Biochemist: A helical glutamine, met by two antibody loops, marks this site on our target, a DUF427 domain-containing protein.

The target sequence: MAKAVWKGATLAESDRYEVVEGNVYFPPEALNQAYFQPSDTHTVCGWKGTASYYPIVVNGEVNRDAAWYYPDPKPAAANIKGYVAFWRGVQVTR

The starting antibody Fv: VH: QVQLVQSGAEVKKPGASVKVSCKAFGYTFSRYLMHWVRQAPGQGLEWVGWINLQSGVTNYAQKFQGRVTMTRDTSISTAYMELSRLRSDDTAVYYCARRNVVRNHLGIWGQGTMVTVSS VL: DIQMTQSPSSVSASVGDRVTIACRASESIGTKLNWYQQRPGKAPQLLIYAASRLHSGVPSRFSGSGSGTDFTLTINSLQPEDFATYYCQQITVSQVTFGGGTKLEIK

Computed backbone of the complex, before any changes:
């Protein structure tokens, strides 16, 4: 069971996940998307392809770019297509 | 199977209010945002607003500020849109649509509710 | 507010034709552009998201392209079921704007 928590809110929880470069990637169905804010921000980086980033909002507090995913990863990262990972103080346990 | 089922057609007089419901099936209701979009007969799509089904926080299109109220009842997985002080140009089909925030689209739509405002 | 302008407003075509529909945003929206199909009397259905990504179950004869302000939906080898109205859409935190629609009619 992998779990992502920020400021007491469970952002994702799943028995199914992938680990790439030490980051836990959650399937899209495991996300509590109500804590994600729609975002206009993307960055182009990484050997995995172009990452899209999302802020997390809990009780009015914003954690900018705290989540990312690869909508169209390069072949070496095909197993995480559409999966979401967290950073910037989000506690991830497995 | 994921789906949204809306309440039936309504006929109202000018000045009245209408409340449309949208019941969700096949997923965890409170994990998403719900959008409302309307379409007047023979016309295009017009965004009304969204509600965060977890927090109840809303965001309305400026045109509807002060006349629209979006609510939900998580115990029955149902979102609501209420429009007050109806006028004839509010005659439209009203759709609910589930926001996929990660992919940034409206991928699941209700069947629509026809609201007719006439004297 | 971001305005979305579609052209043409209608197009007449035959089965087997290649059809393109244009959408222009009043300011840059990157690739945050979606395309929807609406058949008469039905709810809209998502075709393409992120300017060029096919939604699950959408036939490969549909394609999208563009970024910034100029976007195109292309239908290769038009089929009878493709006669519908098509809408582009931008979507942000505070704003959702649809294009005016393009009605695709059988010739």
């Amino acid at each position: 069971m992998a779990k992502a928590v920020w400021k007491g809110a469970t952002l994702a929880e799943s028995d199914r996940y992938e680990v790439v470069e030490g980051n836990v990637y959650f399937p899209p169905e495991a996300l509590n998307q109500a804590y994600f804010q729609p975002s206009d921000t993307h960055t182009v980086c990484g050997w995995k392809g172009t990452a899209s980033y999302y802020p997390i909002v809990v009780n009015g507090e914003v954690n900018r770019d705290a989540a990312w995913y690869y909508p169209d990863p390069k072949p070496a990262a095909a197993n995480i297509k559409g999966y979401v990972a967290f950073w910037r103080g989000v506690q991830v346990t497995r | 199977q994921v789906q949204l089922v809306q309440s039936g057609a309504e006929v109202k007089k000018p000045g009245a209010s209408v409340k449309v419901s949208c019941k969700a099936f096949g997923y965890t209701f409170s994990r998403y945002l719900m959008h409302w979009v309307r379409q007047a007969p023979g016309q295009g799509l017009e965004w009304v607003g969204w509600i965060n089904l977890q927090s109840g926080v809303t965001n309305y299109a400026q045109k509807f500020q002060g006349r629209v109220t979006m609510t939900r009842d998580t115990s029955i997985s149902t979102a609501y849109m209420e429009l007050s002080r109806l006028r004839s140009d509010d005659t439209a089909v009203y759709y609910c649509a589930r926001r996929n925030v990660v992919r940034n689209h409206l991928g699941i739509w209700g069947q629509g509710t026809m609201v007719t405002v006439s004297s | 507010d971001i305005q979305m302008t579609q052209s043409p407003s209608s197009v007449s075509a035959s089965v087997g034709d290649r059809v393109t529909i244009a959408c222009r945003a009043s300011e840059s929206i990157g690739t945050k552009l979606n395309w929807y199909q609406q058949r008469p009397g039905k709810a809209p259905q998502l075709l393409i998201y992120a300017a060029s990504r096919l939604h699950s179950g959408v036939p490969s004869r549909f394609s999208g392209s563009g970024s910034g302000t100029d976007f195109t939906l292309t239908i290769n080898s038009l089929q009878p079921e493709d006669f519908a109205t098509y809408y582009c859409q931008q979507i942000t935190v505070s704003q959702v704007t649809f294009g005016g629609g393009t009605k695709l009619e059988i010739k």

How do they meet?

Structural biologist: That glutamine is target Gln33, numbering each chain sequentially rather than by an antibody scheme. The binder's heavy loops gather around it, while its light loops reach target Pro38, Asp40, Pro71 and Asp72. All structures and outcomes here are computed, with none tested at the bench.

Biochemist: Rate heavy arginine 31 to valine for affinity: positive, negative or null?

Structural biologist: Negative, by prediction. The arginine hydrogen-bonds to the backbone of target Glu29 and rests against Asn32. Valine may be too short for either, though its pose is uncertain. The starting design remains the baseline.

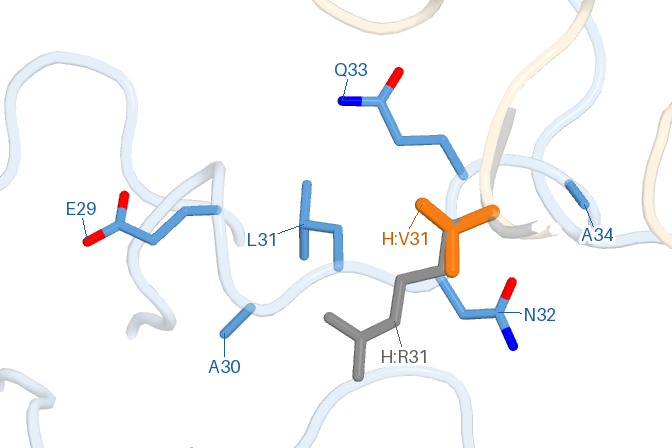
Heavy arginine 31 to valine overlaid on the earlier pose, with the old side chain gray, the new orange and target Glu29 through Ala34 blue. In every panel, a dashed line is a polar contact in that particular model; some don't hold up in repeat predictions, and the text doesn't count them.

Biochemist: Does heavy arginine 31 to histidine make a weaker or stronger partner?

Structural biologist: Much stronger, as modelled. Histidine trades the bond to target Glu29 for one to the Leu31 backbone and packs against both Leu31 and Asn32, suggesting a ring fits well. Heavy Val102 also gains contact with target Gln33. This becomes the baseline.

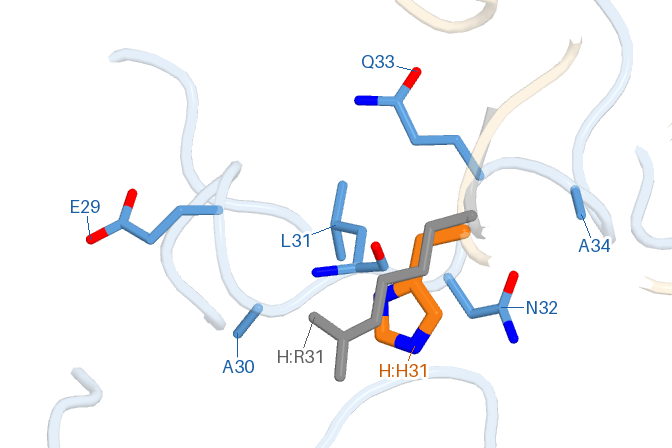
Heavy arginine 31 to histidine, beside target Glu29 through Ala34.

Biochemist: What happens with heavy tyrosine 32 to methionine plus heavy glutamine 54 to lysine?

Structural biologist: Predicted binding gets far weaker. The tyrosine lies against target Gln33, and the glutamine hydrogen-bonds to target Asn32. The variant cannot be placed reliably, and neither change can be blamed alone. Both are dropped.

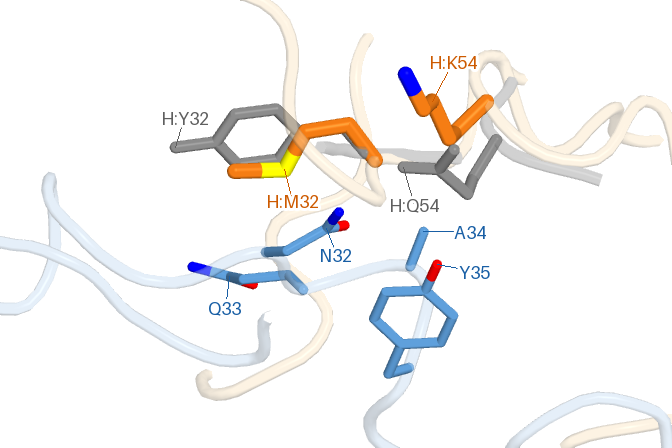
Heavy tyrosine 32 to methionine and glutamine 54 to lysine, overlaid on the earlier pose beside target Asn32 through Tyr35.

Biochemist: Does heavy asparagine 52 to phenylalanine weaken or strengthen binding?

Structural biologist: It weakens computed binding sharply. Asparagine hydrogen-bonds to the backbone of target Ala34, which a bulky phenyl ring cannot do. That is a plausible cause, though no dependable pose emerges. Asparagine stays.

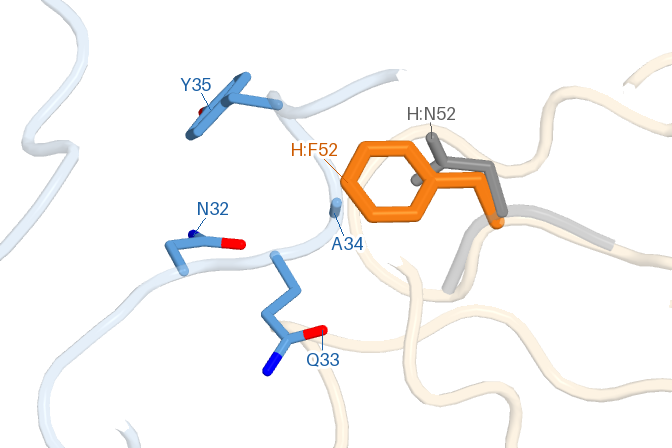
Heavy asparagine 52 to phenylalanine, overlaid on the earlier pose beside target Asn32 through Tyr35.

Biochemist: How do you rate heavy leucine 33 to tyrosine with heavy valine 102 to leucine?

Structural biologist: Positive for expected affinity. Heavy Leu33 has no stable contact, whereas tyrosine hydrogen-bonds to the backbone of target Phe36 and touches Pro38. Heavy Leu102 keeps valine's packing on target Gln33, Phe36, Tyr54 and Tyr69 and reaches Leu31, which heavy His31 stops packing against. Either change could drive the gain, and both enter the baseline.

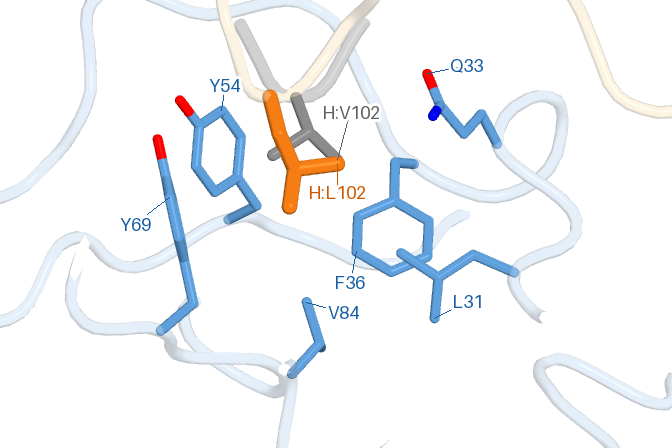
Heavy valine 102 to leucine, among target Leu31, Gln33, Phe36, Tyr54, Tyr69 and Val84.

Biochemist: Is the light arginine 53 to asparagine design a weaker or stronger partner?

Structural biologist: Neither, the prediction suggests. Packing on target Pro71 and a salt bridge to Asp72 both disappear, so they seem to contribute little. The baseline keeps arginine.

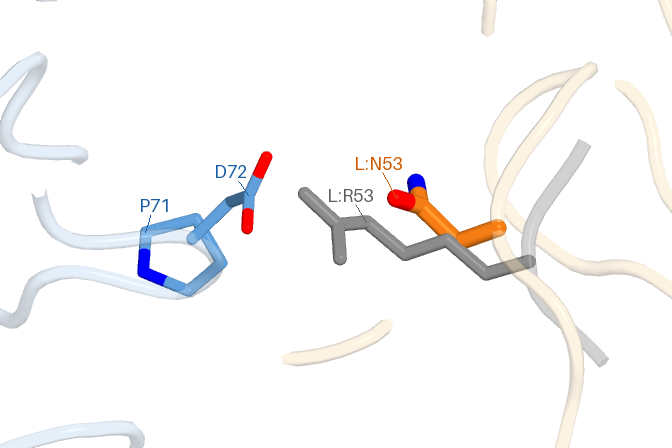
Light arginine 53 to asparagine, near target Pro71 and Asp72.

Biochemist: What if we go with heavy serine 30 to alanine?

Structural biologist: Modelled binding is roughly unchanged. Either residue only grazes target Asn32 and Ala34, so the hydroxyl looks dispensable. Serine stays.

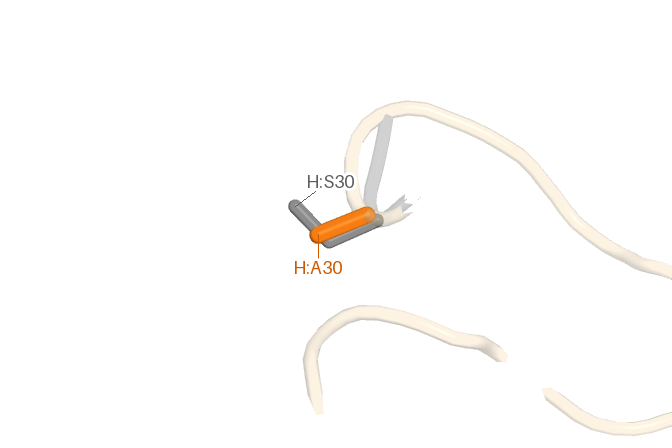
Heavy serine 30 to alanine, with no target residue near enough to draw.

Biochemist: Does heavy glutamine 54 to isoleucine weaken or strengthen binding?

Structural biologist: It is predicted to weaken it. Isoleucine still sits against target Ala34 and Tyr35 but loses the hydrogen bond to Asn32, which probably explains the cost. Glutamine is retained.

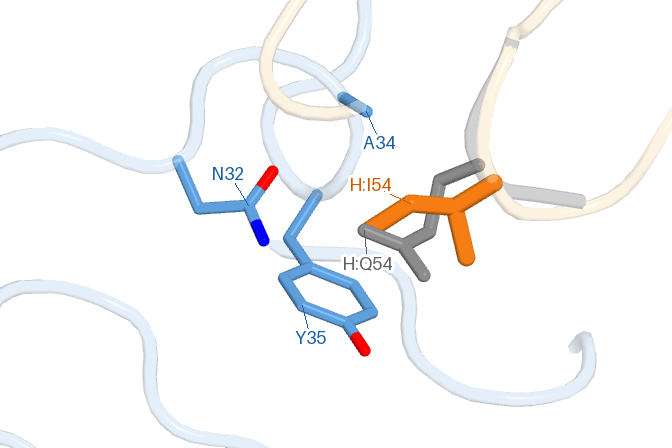
Heavy glutamine 54 to isoleucine, beside target Asn32, Ala34 and Tyr35.

Biochemist: Rate heavy arginine 99 to alanine together with heavy asparagine 100 to aspartate.

Structural biologist: Strongly negative, as computed. Arginine's packing on target Pro38 and asparagine's faint touch on Gln33 vanish. The pose shifts, parting heavy Leu102 from its packing on target Tyr69 and breaking the light Arg53 salt bridge. The original pair may support the loop's position, and it stays.

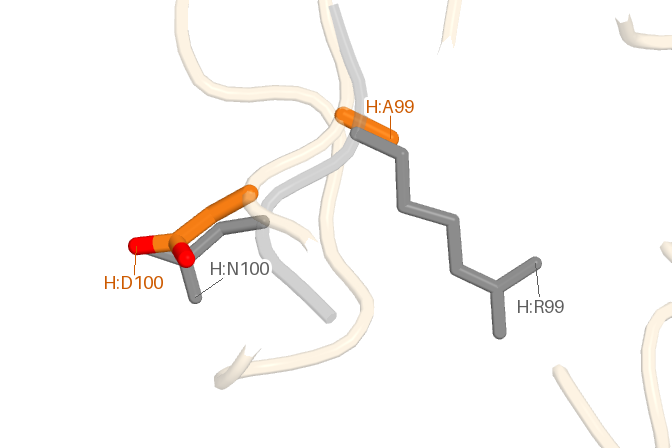
Heavy arginine 99 to alanine and asparagine 100 to aspartate, with the old binder overlaid on the new pose and no target residue near enough to draw.

Biochemist: Is the partner weaker or stronger with heavy tyrosine 33 to arginine?

Structural biologist: Apparently neither, in the model. Arginine loses the contact with target Pro38 but keeps the bond to the Phe36 backbone, perhaps the more useful interaction. Heavy His31 also regains its packing on target Leu31. Tyrosine remains.

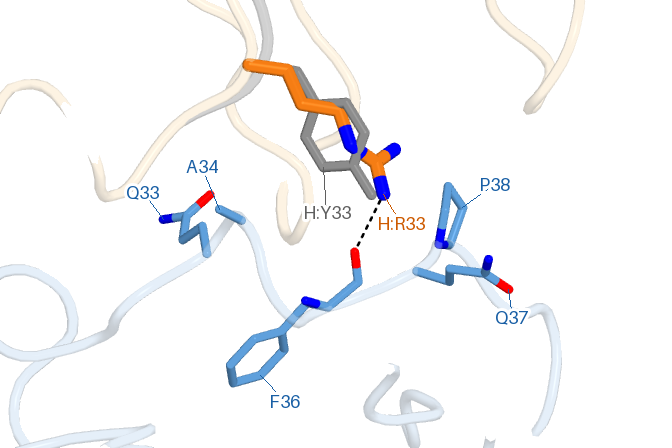
Heavy tyrosine 33 to arginine, near target Gln33, Ala34, Phe36, Gln37 and Pro38.

Biochemist: What happens with heavy histidine 31 to tyrosine plus light lysine 32 to aspartate?

Structural biologist: Expected binding hardly moves. Tyrosine lacks histidine's hydrogen bond to target Leu31 but packs against Leu31 and Asn32, again suggesting a ring suits this spot. Aspartate forfeits the salt bridge to target Asp40. The effects could offset each other, and neither change is kept.

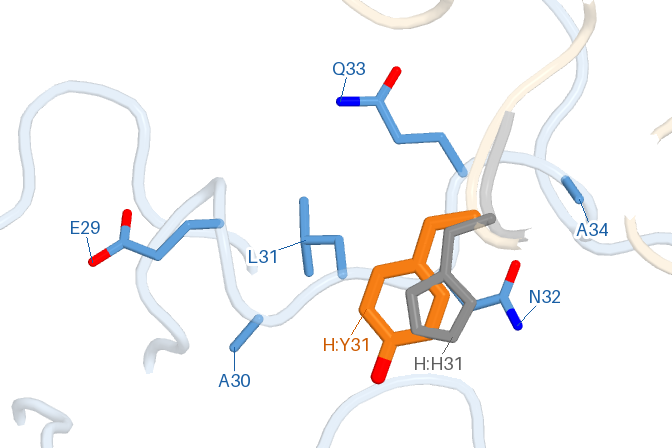
Heavy histidine 31 to tyrosine, beside target Glu29 through Ala34.

Biochemist: Does light valine 93 to leucine weaken or strengthen binding?

Structural biologist: It strengthens predicted binding. Valine touches only target Pro38, while the longer leucine also reaches Gln37, probably burying more surface. It joins the baseline.

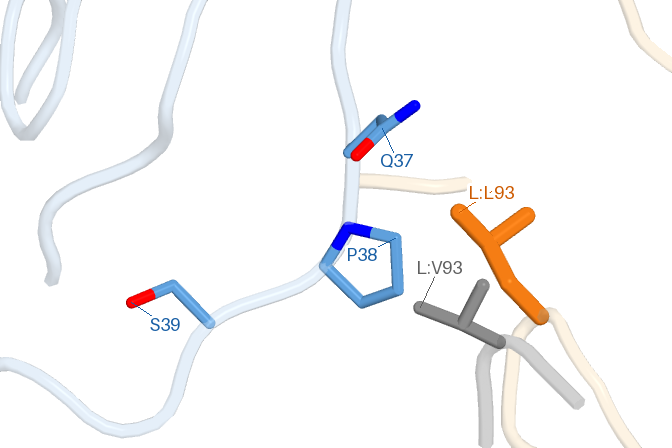
Light valine 93 to leucine, beside target Gln37, Pro38 and Ser39.

Biochemist: Positive, negative or null for heavy asparagine 52 to serine?

Structural biologist: Negative, the model indicates. Serine only brushes target Ala34, apparently too short to hold the bond to its backbone. Heavy Tyr33 picks up a bond there, without making good the loss. Asparagine stays.

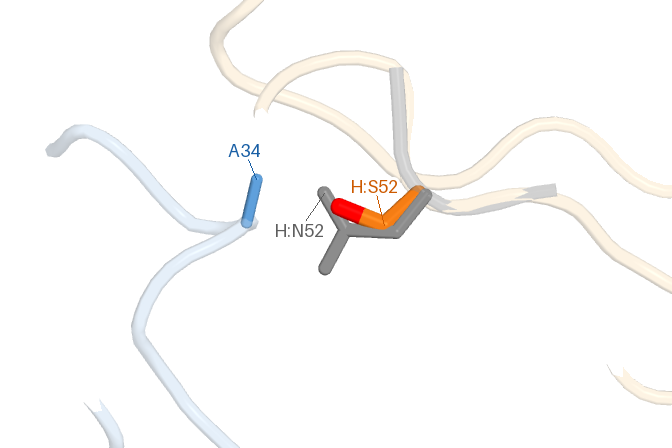
Heavy asparagine 52 to serine, beside target Ala34.

Biochemist: Do heavy arginine 99 to threonine and heavy valine 101 to tryptophan make a weaker or stronger partner?

Structural biologist: Far weaker, by prediction. Threonine loses arginine's glancing contacts with target Gln33 and Pro38. Tryptophan keeps valine's backbone bond to target Gln33 and contact with Pro38, but loses Phe36 and Gln37. It may be too large, although both designs replacing heavy Arg99 fare badly, so the blame is unresolved. The baseline stands.

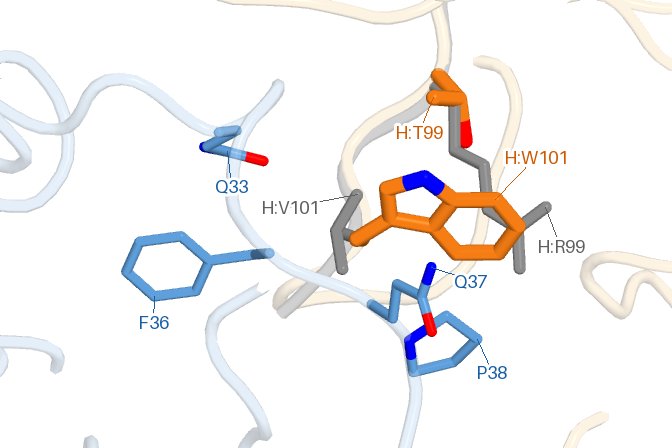
Heavy arginine 99 to threonine and valine 101 to tryptophan, near target Gln33, Phe36, Gln37 and Pro38.

Biochemist: What happens if we take heavy leucine 102 to threonine?

Structural biologist: Computed binding falls steeply. The backbone bonds to target Tyr54 and Tyr69 survive, but packing against Leu31, Gln33, Phe36 and Tyr69 goes. A small polar side chain seems to fill this largely hydrophobic patch poorly. Leucine is retained.

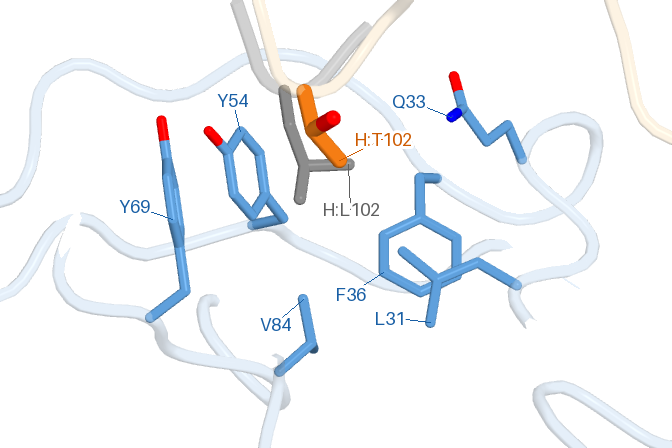
Heavy leucine 102 to threonine, among target Leu31, Gln33, Phe36, Tyr54, Tyr69 and Val84.

Biochemist: Does light lysine 32 to alanine weaken or strengthen binding?

Structural biologist: Neither; modelled binding holds steady. The salt bridge to target Asp40 is lost, but such pairs often add little when water competes for the charges. Lysine stays.

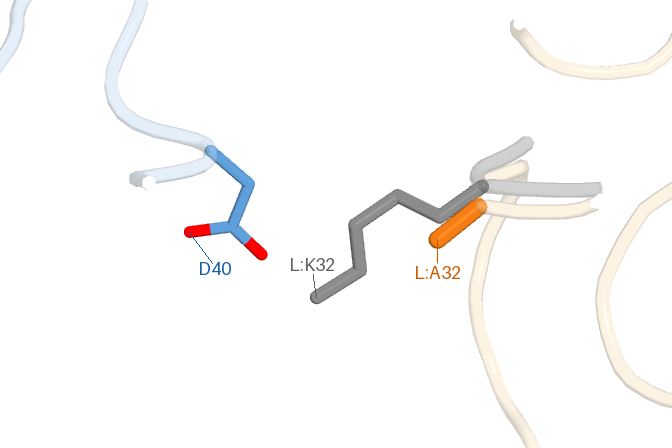
Light lysine 32 to alanine, near target Asp40.

Biochemist: Which design comes out best overall?

Structural biologist: The one carrying heavy His31, Tyr33 and Leu102 with light Leu93. It is predicted to bind far better than the start, with a confidently modelled interface.

Its sequence: VH: QVQLVQSGAEVKKPGASVKVSCKAFGYTFSHYYMHWVRQAPGQGLEWVGWINLQSGVTNYAQKFQGRVTMTRDTSISTAYMELSRLRSDDTAVYYCARRNVLRNHLGIWGQGTMVTVSS VL: DIQMTQSPSSVSASVGDRVTIACRASESIGTKLNWYQQRPGKAPQLLIYAASRLHSGVPSRFSGSGSGTDFTLTINSLQPEDFATYYCQQITLSQVTFGGGTKLEIK

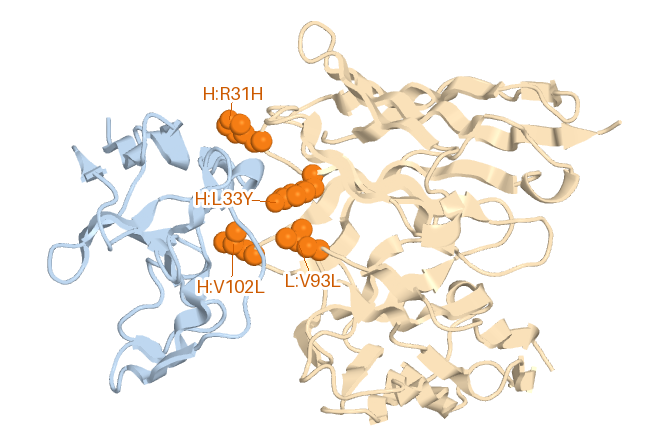
The whole final complex, with the target pale blue, the binder pale orange and side chains differing from the start as orange spheres.

Biochemist: So what does this target want from a binder?

Structural biologist: The predictions favor close packing and hydrogen bonds along target Leu31 through Pro38. That means a ring at heavy 31, a hydrophobic leucine at heavy 102 against target Phe36, Tyr54 and Tyr69, and leucine at light 93 over target Gln37 and Pro38. They also favor amides at heavy 52 and 54, bonding to target Ala34 and Asn32, and accept tyrosine or arginine at heavy 33 to reach the target Phe36 backbone.

Heavy Tyr32, Arg99, Asn100 and Val101 are safest kept, though that evidence comes only from paired changes. Each light-chain salt bridge looks optional. The substitutions to avoid are valine at heavy 31, a bulky or shortened side chain at heavy 52, a nonpolar one at heavy 54 and a small polar one at heavy 102.